Q: What surface of the target does this antibody Fv cover?

The target, a YlxR domain-containing protein from Actinomycetes: MQPRDPSRDVGAPAPASQEPVRTCVGCRGRASRSVLVRVVQVDGRAVVDEHRRMPGRGAWLHPDPACLAQALKRRALPRALRVSELDVAGLAVG

The starting Fv: VH: QVQLVQSGAEVKKPGASVKVSCKASGYTFTEYSIHWVRQAPGQGLEWIGEIYPNSGSTYYNQKFKNRVTMTRDTSTSTAYMELSRLRSEDTAVYYCARLDTLDDDAIEALGIWGQGTTLTVSS VL: DIQMTQSPSSLSASVGDRVTITCKASQSDSELLSNYLNWYQQKPGKAPKLLIYAASSLQSGVPSRFSGSGSGTDFTLTISPVQAEDFATYYCQQELDLPWTFGAGTKLELK

Folding the sequences together gives this model.
């Protein structure tokens, strides 16, 4: 699997209409949200929403440290979560 | 209607400074980064840097980092770029552009551009 | 820094032609560059206009005669068929790494 491209699901068609598709903020690949990790902010701190039930805006990442690294390099998470500053210490995926 | 309107043309001498404004309208100013790009006469495009208006956080192309300052005023929805110690090679059109969100808010690109501000630096 | 090399620097075409413009990156850390590769159109005296993002996705309002493709470090913009309003300069741009960089441009002129 290419770790961070839109064809991360290369060789398979786009997911069908039954399950929501989300775009990874790291690699920008599209995938069913069932294979992605949801990240939210709580009081300015980024946390993994393991059960996908936490309120508020979420950002989606493949469970791959390379995707998180790319999102952090681009400083994409504060914009995706609509916050001014975001504490990402301890945030890990994969 | 999303729009970026820039301040008017400037003529400066070497060693001076210039401050270009970029007034945003039609959207929530703090939610989108503003980038600055310049174009010298007959030349291509050169990225100068970015500001995220929500925090005021900036990142500058190292080529300009000791001469450029980007700021914003959220009460007037206006971004600013100041370039100091001007040289004749700073003669260019300066654009502001909004980093638009596309495809599920995960993909971004410069989709809305201001009209440009012409700067002429001459002795 | 990632350098973007466009070719040709200029070309002439007639209305109705198919044209192809290429863009090559000096390096890529991975297969990610296609997700960060954009194309712009610029007419004299005007700001650039986003045409294509993520190598192949058309920006809203852009006609389907524009298409983008490529992967790795090699990308193309294709215009088919060329229309009178398409005579302009075209730039590729990468946003994978800072600083963001543009190709030097390809001027498409009426033959």
């Amino acid at each position: 699997m290419q770790p961070r491209d839109p064809s991360r699901d290369v060789g398979a068609p786009a997911p069908a209409s039954q399950e929501p598709v989300r775009t990874c903020v790291g690699c920008r690949g599209r995938a069913s949200r069932s294979v992605l990790v949801r990240v939210v902010q709580v009081d300015g701190r980024a946390v993994v929403d393991e059960h996908r039930r936490m309120p508020g805006r979420g950002a989606w990442l493949h469970p791959d440290p390379a995707c998180l690294a790319q999102a952090l390099k681009r400083r994409a998470l504060p914009r995706a979560l609509r916050v001014s500053e975001l504490d990402v210490a301890g945030l890990a995926v994969g | 209607q999303v729009q970026l309107v820039q301040s008017g043309a400037e003529v400066k001498k070497p060693g001076a400074s210039v401050k270009v404004s970029c007034k945003a309208s039609g959207y929530t100013f703090t939610e989108y980064s503003i980038h600055w790009v310049r174009q010298a006469p007959g030349q291509g495009l050169e990225w100068i840097g970015e500001i995220y208006p929500n925090s005021g956080s900036t990142y500058y192309n190292q080529k300009f980092k000791n001469r450029v300052t980007m700021t914003r005023d959220t009460s007037t929805s206006t971004a600013y770029m100041e370039l100091s110690r001007l040289r004749s090679e700073d003669t260019a059109v300066y654009y502001c552009a909004r980093l638009d969100t596309l495809d599920d808010d995960a993909i971004e690109a410069l989709g809305i551009w201001g009209q440009g501000t012409t700067l002429t630096v001459s002795s | 820094d990632i350098q973007m090399t466009q070719s040709p620097s200029s070309l002439s075409a007639s209305v109705g032609d198919r044209v192809t413009i290429t863009c090559k990156a000096s390096q890529s850390d991975s297969e990610l560059l296609s997700n960060y590769l954009n194309w712009y159109q610029q007419k004299p005296g005007k700001a650039p206009k986003l045409l294509i993002y993520a190598a192949s996705s058309l920006q809203s309002g852009v006609p389907s005669r524009f298409s983008g493709s490529g992967s790795g470090t090699d990308f193309t913009l294709t215009i088919s068929p060329v229309q009178a309003e398409d005579f302009a300069t075209y730039y590729c741009q990468q946003e994978l790494d800072l600083p963001w960089t543009f190709g030097a441009g390809t001027k498409l002129e009426l033959k």

A: It covers an arginine-rich face formed mainly by Arg22 to Arg28 and Lys73 to Ser84. All structures and outcomes here are computed, not measured. Numbering is sequential along each chain, and residues without a heavy-chain or light-chain label are the target's.

Q: What does heavy-chain Asn54→Ser + Asp103→Leu + Ile107→Gln do?

A: The asparagine rests on Ser84, the aspartate grazes Thr23 and Arg30, and the isoleucine lies against Thr23 and Arg28. The trial ranks worse than the parent, meaning the best design so far. No reliable pose emerges to show which mutation is responsible.

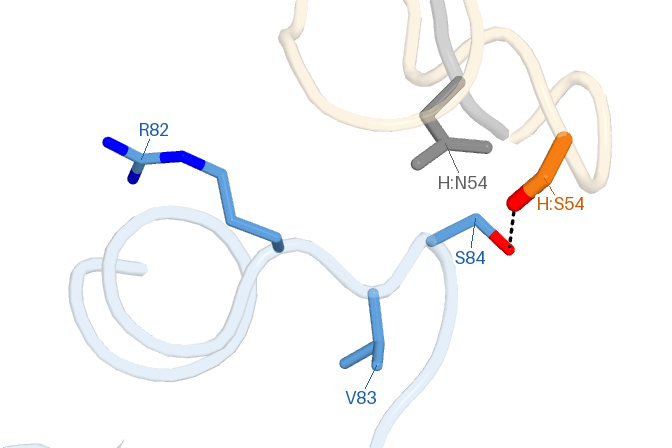
Heavy-chain Asn54→Ser near Arg82, Val83 and Ser84, with the old side chain gray, the new one orange and the target blue. These views use one predicted model apiece and draw its polar contacts as dashes; only those that persist from model to model count as bonds in the text.

Q: And heavy-chain Ser55→Thr + Asp103→Asn + light-chain Leu96→Gln?

A: The serine meets Ser84, the aspartate skims Thr23 and Arg30, and the leucine brushes Gln70, Lys73 and Arg74. This combination ranks far lower. Its placement is too uncertain for contacts to explain why.

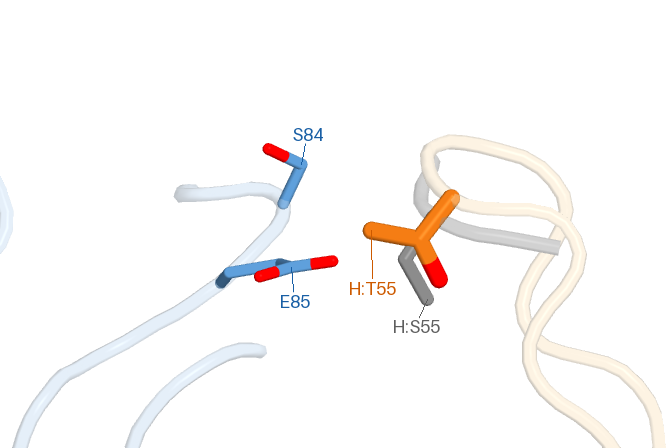
Heavy-chain Ser55→Thr, overlaid on the parent's pose, beside Ser84 and Glu85.

Q: What about light-chain Leu32→Trp?

A: This CDR-L1 leucine sits against Arg4 and Cys27. The mutation is expected to enhance affinity and joins the parent. Tryptophan keeps Cys27 and reaches Ala66, Cys67 and Gln70, so its broad ring probably covers this helical patch more fully.

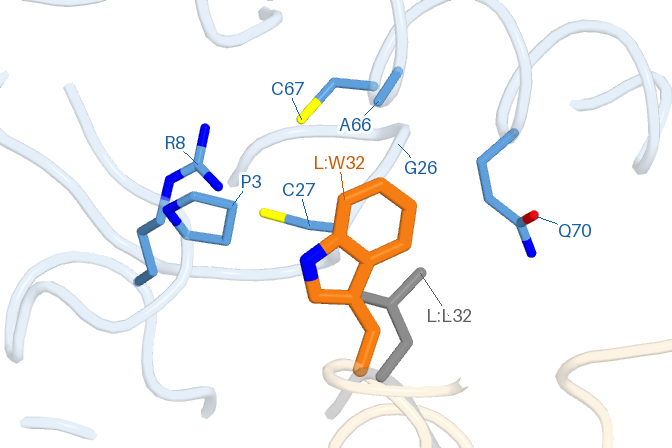
Light-chain Leu32→Trp with Cys27, Ala66, Cys67 and Gln70.

Q: How does light-chain Leu96→Asp fare?

A: In the new parent, this CDR-L3 leucine hydrogen-bonds to Gln70 through its backbone. The variant ranks far worse, although aspartate adds hydrogen bonds and a salt bridge to Lys73. Heavy-chain Tyr52 loses its contacts with Arg79 and Val83, so the leucine may help seat the whole Fv.

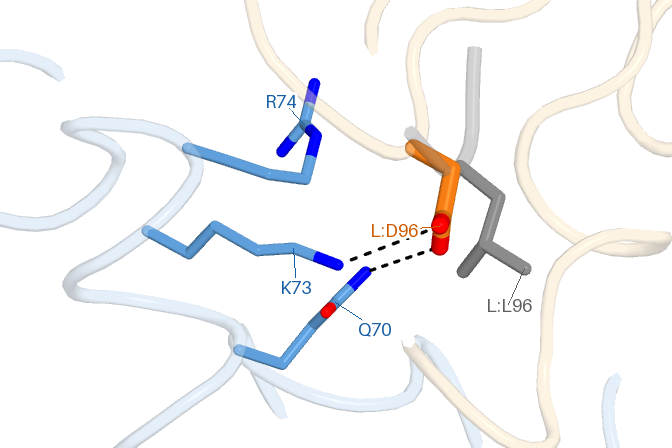
Light-chain Leu96→Asp with Gln70, Lys73 and Arg74.

Q: What happens with heavy-chain Glu108→Tyr?

A: This CDR-H3 glutamate forms salt bridges with Arg28 and Arg79, and its backbone bonds to Arg28. The swap is expected to reduce affinity sharply. Tyrosine merely leans on Arg79, suggesting that the space between these arginines calls for a negative charge.

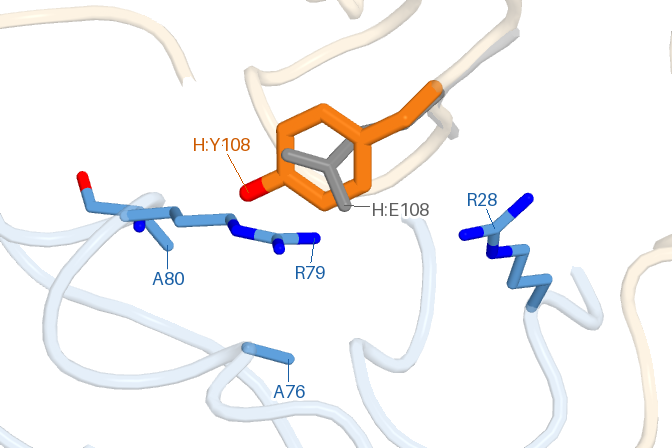
Heavy-chain Glu108→Tyr with Arg28, Ala76, Arg79 and Ala80.

Q: And heavy-chain Glu31→Asp + Tyr52→Leu + Ser57→Gln?

A: The glutamate touches Arg82, the tyrosine meets Arg79 and bonds to Val83's backbone, and the serine bonds to Arg75. The trial ranks much lower. Aspartate and leucine make only glancing contacts, and glutamine has no stable partner. Shorter reach at the first two sites may contribute, but the effects cannot be separated.

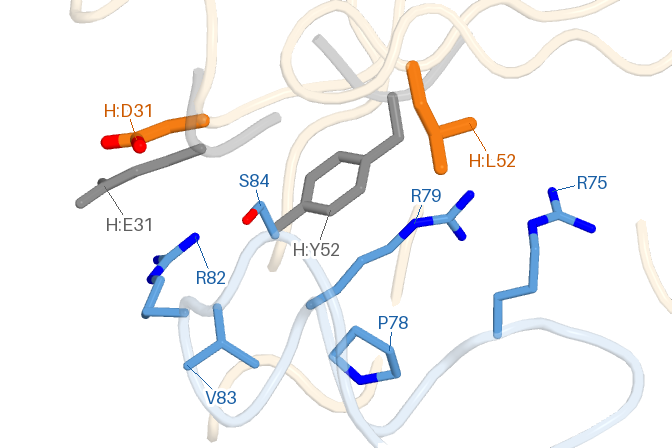
Heavy-chain Glu31→Asp + Tyr52→Leu with Arg75, Arg79, Arg82 and Val83.

Q: What of heavy-chain Asp104→Arg + light-chain Asn35→Ile + Tyr36→Trp?

A: The aspartate engages Thr23 and Arg30, while the asparagine and tyrosine lie against Arg28 and bond to the backbones of Cys27 and Gly26, respectively. This set ranks far worse and yields no dependable pose. An arginine could be repelled by so basic a surface, though that is conjecture.

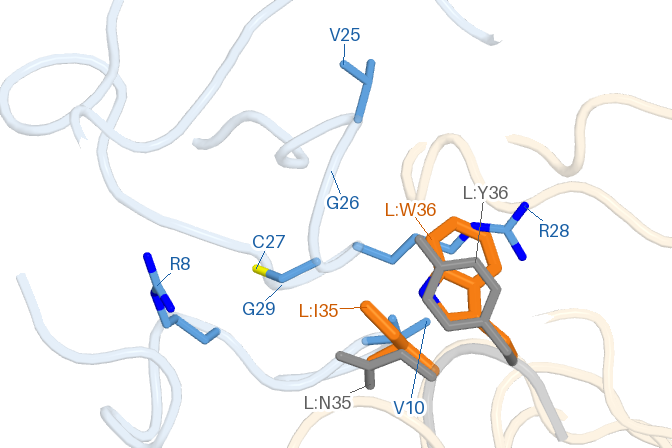
Light-chain Asn35→Ile + Tyr36→Trp, overlaid on the parent's pose, near Gly26, Cys27 and Arg28.

Q: How about heavy-chain Glu108→Gln?

A: The parent's glutamate pairs with Arg28 and Arg79. Glutamine is expected to reduce affinity. It still touches Arg79 but forms neither salt bridge, and since its size is nearly the same, charge is the likely difference.

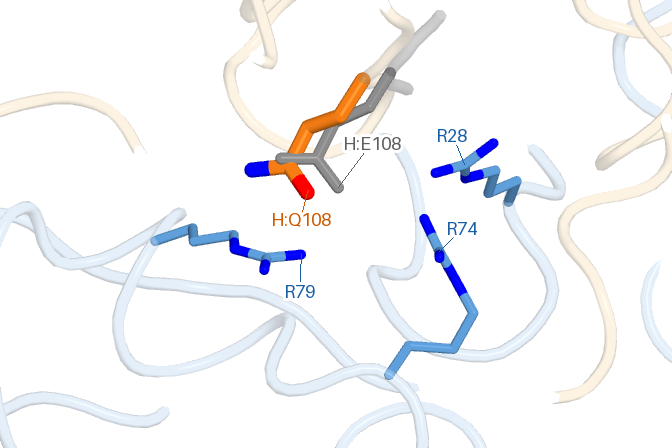
Heavy-chain Glu108→Gln with Arg28, Arg74 and Arg79.

Q: What does light-chain Leu98→Ser do?

A: This CDR-L3 leucine only grazes Arg74. Serine ranks higher and is carried forward. It just brushes Arg75, so local contacts do not explain the gain. Elsewhere, heavy-chain Tyr52 adds a hydrogen bond to Pro78's backbone, and heavy-chain Asn54 adds one to Ser84.

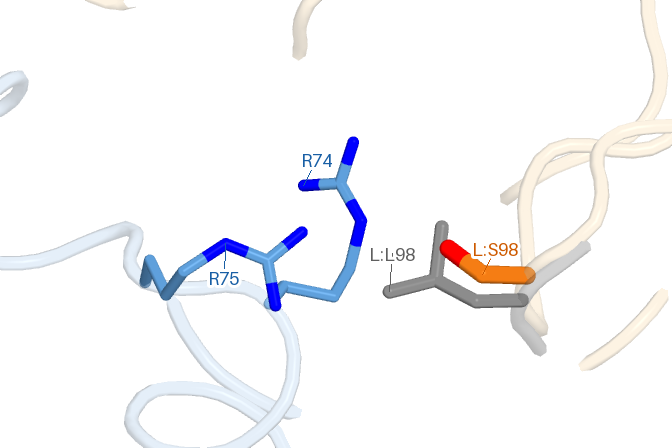
Light-chain Leu98→Ser beside Arg74 and Arg75.

Q: And heavy-chain Asp105→Asn?

A: The aspartate makes salt bridges with Arg57 and Arg82. The ranking is essentially unchanged, and the parent stays. Asparagine hydrogen-bonds to Arg82, so a neutral polar group may be enough here.

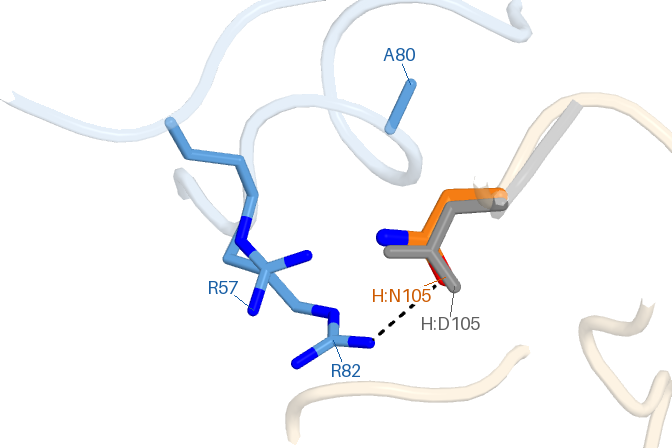
Heavy-chain Asp105→Asn with Arg57, Ala80 and Arg82.

Q: What follows from heavy-chain Tyr52→Phe?

A: This CDR-H2 tyrosine rests on Pro78 and Arg79 and bonds to the backbones of Pro78 and Val83. Removing its hydroxyl is expected to reduce affinity greatly. Phenylalanine retains only Arg79, which suggests that the hydroxyl anchors the ring to the target's backbone.

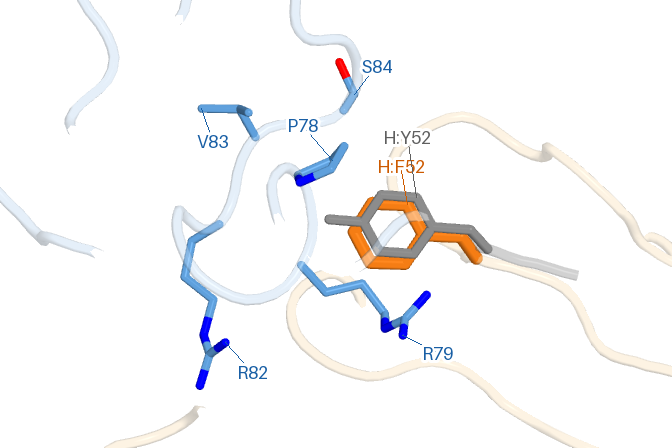
Heavy-chain Tyr52→Phe with Pro78, Arg79 and Val83.

Q: What about light-chain Leu96→Gly?

A: The leucine's backbone bonds to Gln70. Glycine ranks far lower despite keeping that bond, so the contacts offer no explanation. With aspartate also faring poorly, leucine's nonpolar bulk may support the loop's shape.

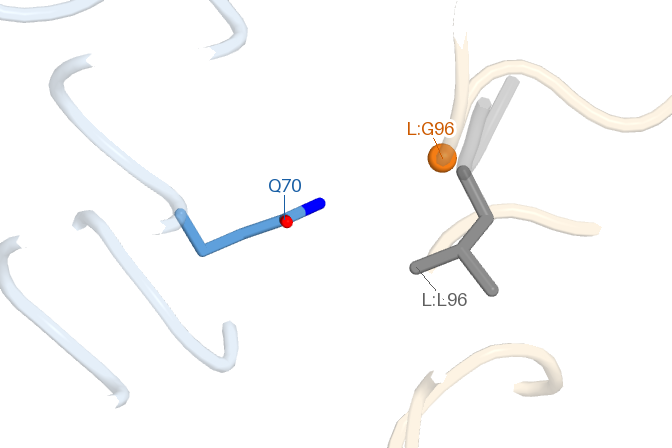
Light-chain Leu96→Gly beside Gln70.

Q: How does heavy-chain Asp103→Thr + Glu108→Gln + light-chain Trp32→Leu compare?

A: The aspartate skims Thr23 and Arg30, the glutamate pairs with Arg28, Arg74 and Arg79, and the tryptophan covers Cys27 and the helical patch. The variant ranks much worse. Threonine finds no lasting contact, glutamine loses the salt bridges, and leucine gives up Ala66 and Cys67. The single-mutation trials suggest that the latter two both contribute.

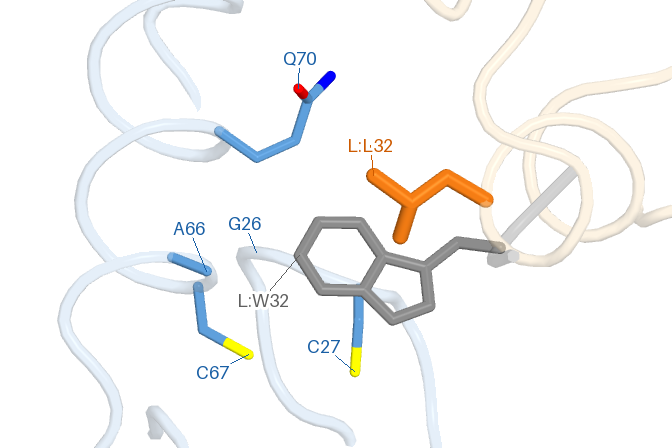
Light-chain Trp32→Leu with Cys27, Ala66, Cys67 and Gln70.

Q: And heavy-chain Tyr52→Phe + light-chain Trp32→Leu + Asn35→Lys?

A: The tyrosine bonds to Pro78 and Val83, the tryptophan covers the helical patch, and the asparagine bonds to Cys27 and Arg28. Together the mutations are expected to reduce affinity substantially. Phenylalanine loses both bonds, leucine covers less, and lysine keeps Arg28 but not Cys27. The first two are unfavorable alone, leaving lysine's share unclear.

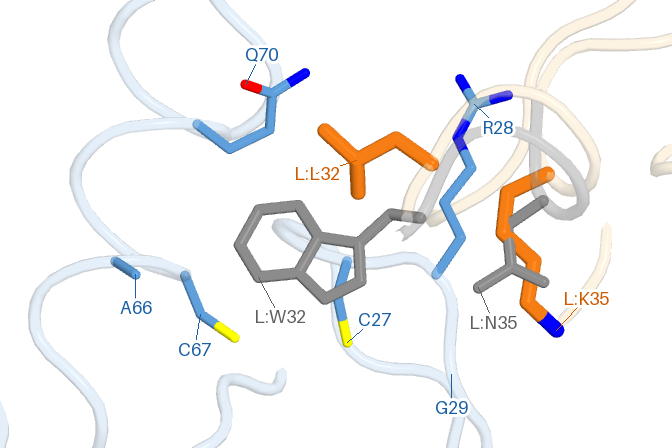
Light-chain Trp32→Leu + Asn35→Lys with Cys27, Arg28, Ala66 and Gln70.

Q: What happens with heavy-chain Glu31→Ser?

A: This CDR-H1 glutamate lies along Arg82 in a salt bridge. The trial ranks far lower. Serine hardly reaches Arg82, and CDR-H2 loses contacts with Pro78 and Ser84. Length and charge probably both matter.

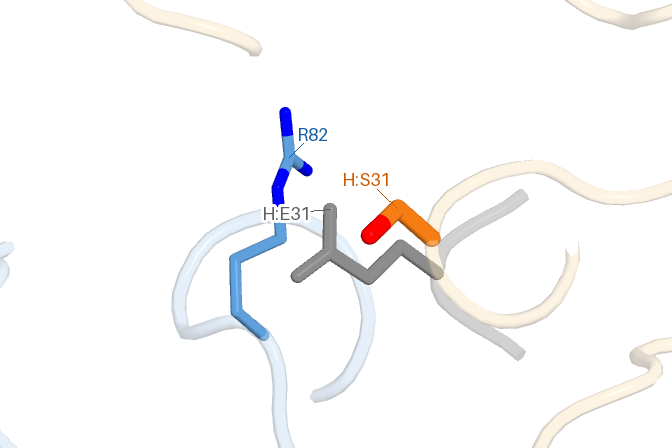
Heavy-chain Glu31→Ser beside Arg82.

Q: What of heavy-chain Ala106→Trp?

A: The alanine nestles against Thr23 and Val25, its backbone bonding to Arg28. Tryptophan ranks worse. It retains only Val25, and heavy-chain Asp104 loses its packing against Thr23, as though the large ring displaces the loop.

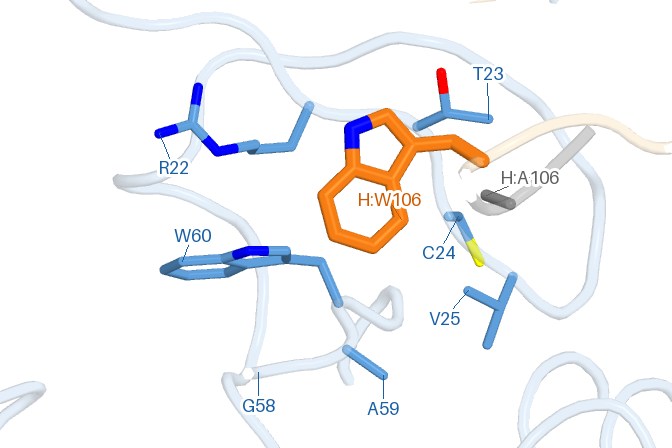
Heavy-chain Ala106→Trp with Arg22, Thr23, Val25 and Trp60.

Q: And heavy-chain Ser33→Asp + Asn54→Gly + light-chain Tyr36→Phe?

A: The serine grazes Arg79, the asparagine engages Ser84, and the tyrosine lies against Arg28 and Arg74 while bonding to Gly26's backbone. This combination ranks better and becomes the parent. Aspartate forms a salt bridge with Arg79, glycine scarcely meets Ser84, and phenylalanine trades the Gly26 bond for contact with Cys27. The new charge pair is a plausible cause, but no trial isolates it.

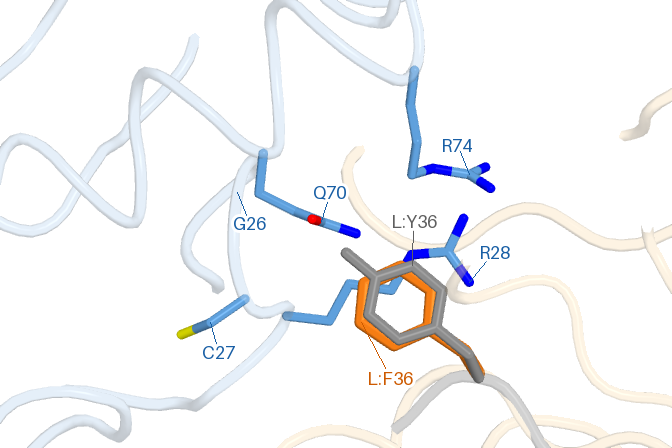
Light-chain Tyr36→Phe with Gly26, Cys27, Arg28 and Arg74.

Q: Which design is best overall?

A: The one carrying heavy-chain Ser33→Asp + Asn54→Gly and light-chain Leu32→Trp + Tyr36→Phe + Leu98→Ser. It ranks far higher than the start, and its interface is predicted with confidence.

Its sequence: VH: QVQLVQSGAEVKKPGASVKVSCKASGYTFTEYDIHWVRQAPGQGLEWIGEIYPGSGSTYYNQKFKNRVTMTRDTSTSTAYMELSRLRSEDTAVYYCARLDTLDDDAIEALGIWGQGTTLTVSS VL: DIQMTQSPSSLSASVGDRVTITCKASQSDSEWLSNFLNWYQQKPGKAPKLLIYAASSLQSGVPSRFSGSGSGTDFTLTISPVQAEDFATYYCQQELDSPWTFGAGTKLELK

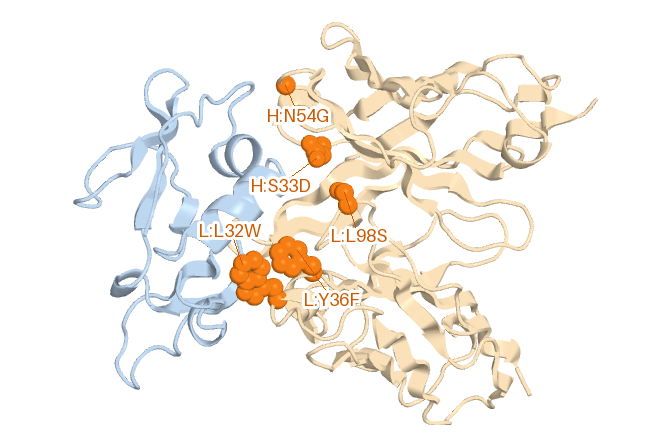
The final complex, with the target pale blue, the binder pale orange and side chains that differ from the start as orange spheres.

Q: So what does this target want from a binder?

A: The predictions favor well-placed acids facing its arginines, above all heavy-chain Glu108 among Arg28, Arg74 and Arg79, and heavy-chain Glu31 at Arg82. Heavy-chain Asp33 may help, whereas the charge of heavy-chain Asp105 appears dispensable. They also favor heavy-chain Tyr52, with its hydroxyl on the target's backbone, and the broad ring of light-chain Trp32 over Cys27 and the neighboring helix.

Small side chains suit heavy-chain 106 and light-chain 98, while light-chain 96 does best as leucine among the residues tried. The changes to avoid are neutralizing the key glutamates, trimming those two aromatics, crowding Thr23 and Val25, and assuming that any extra salt bridge will improve predicted affinity.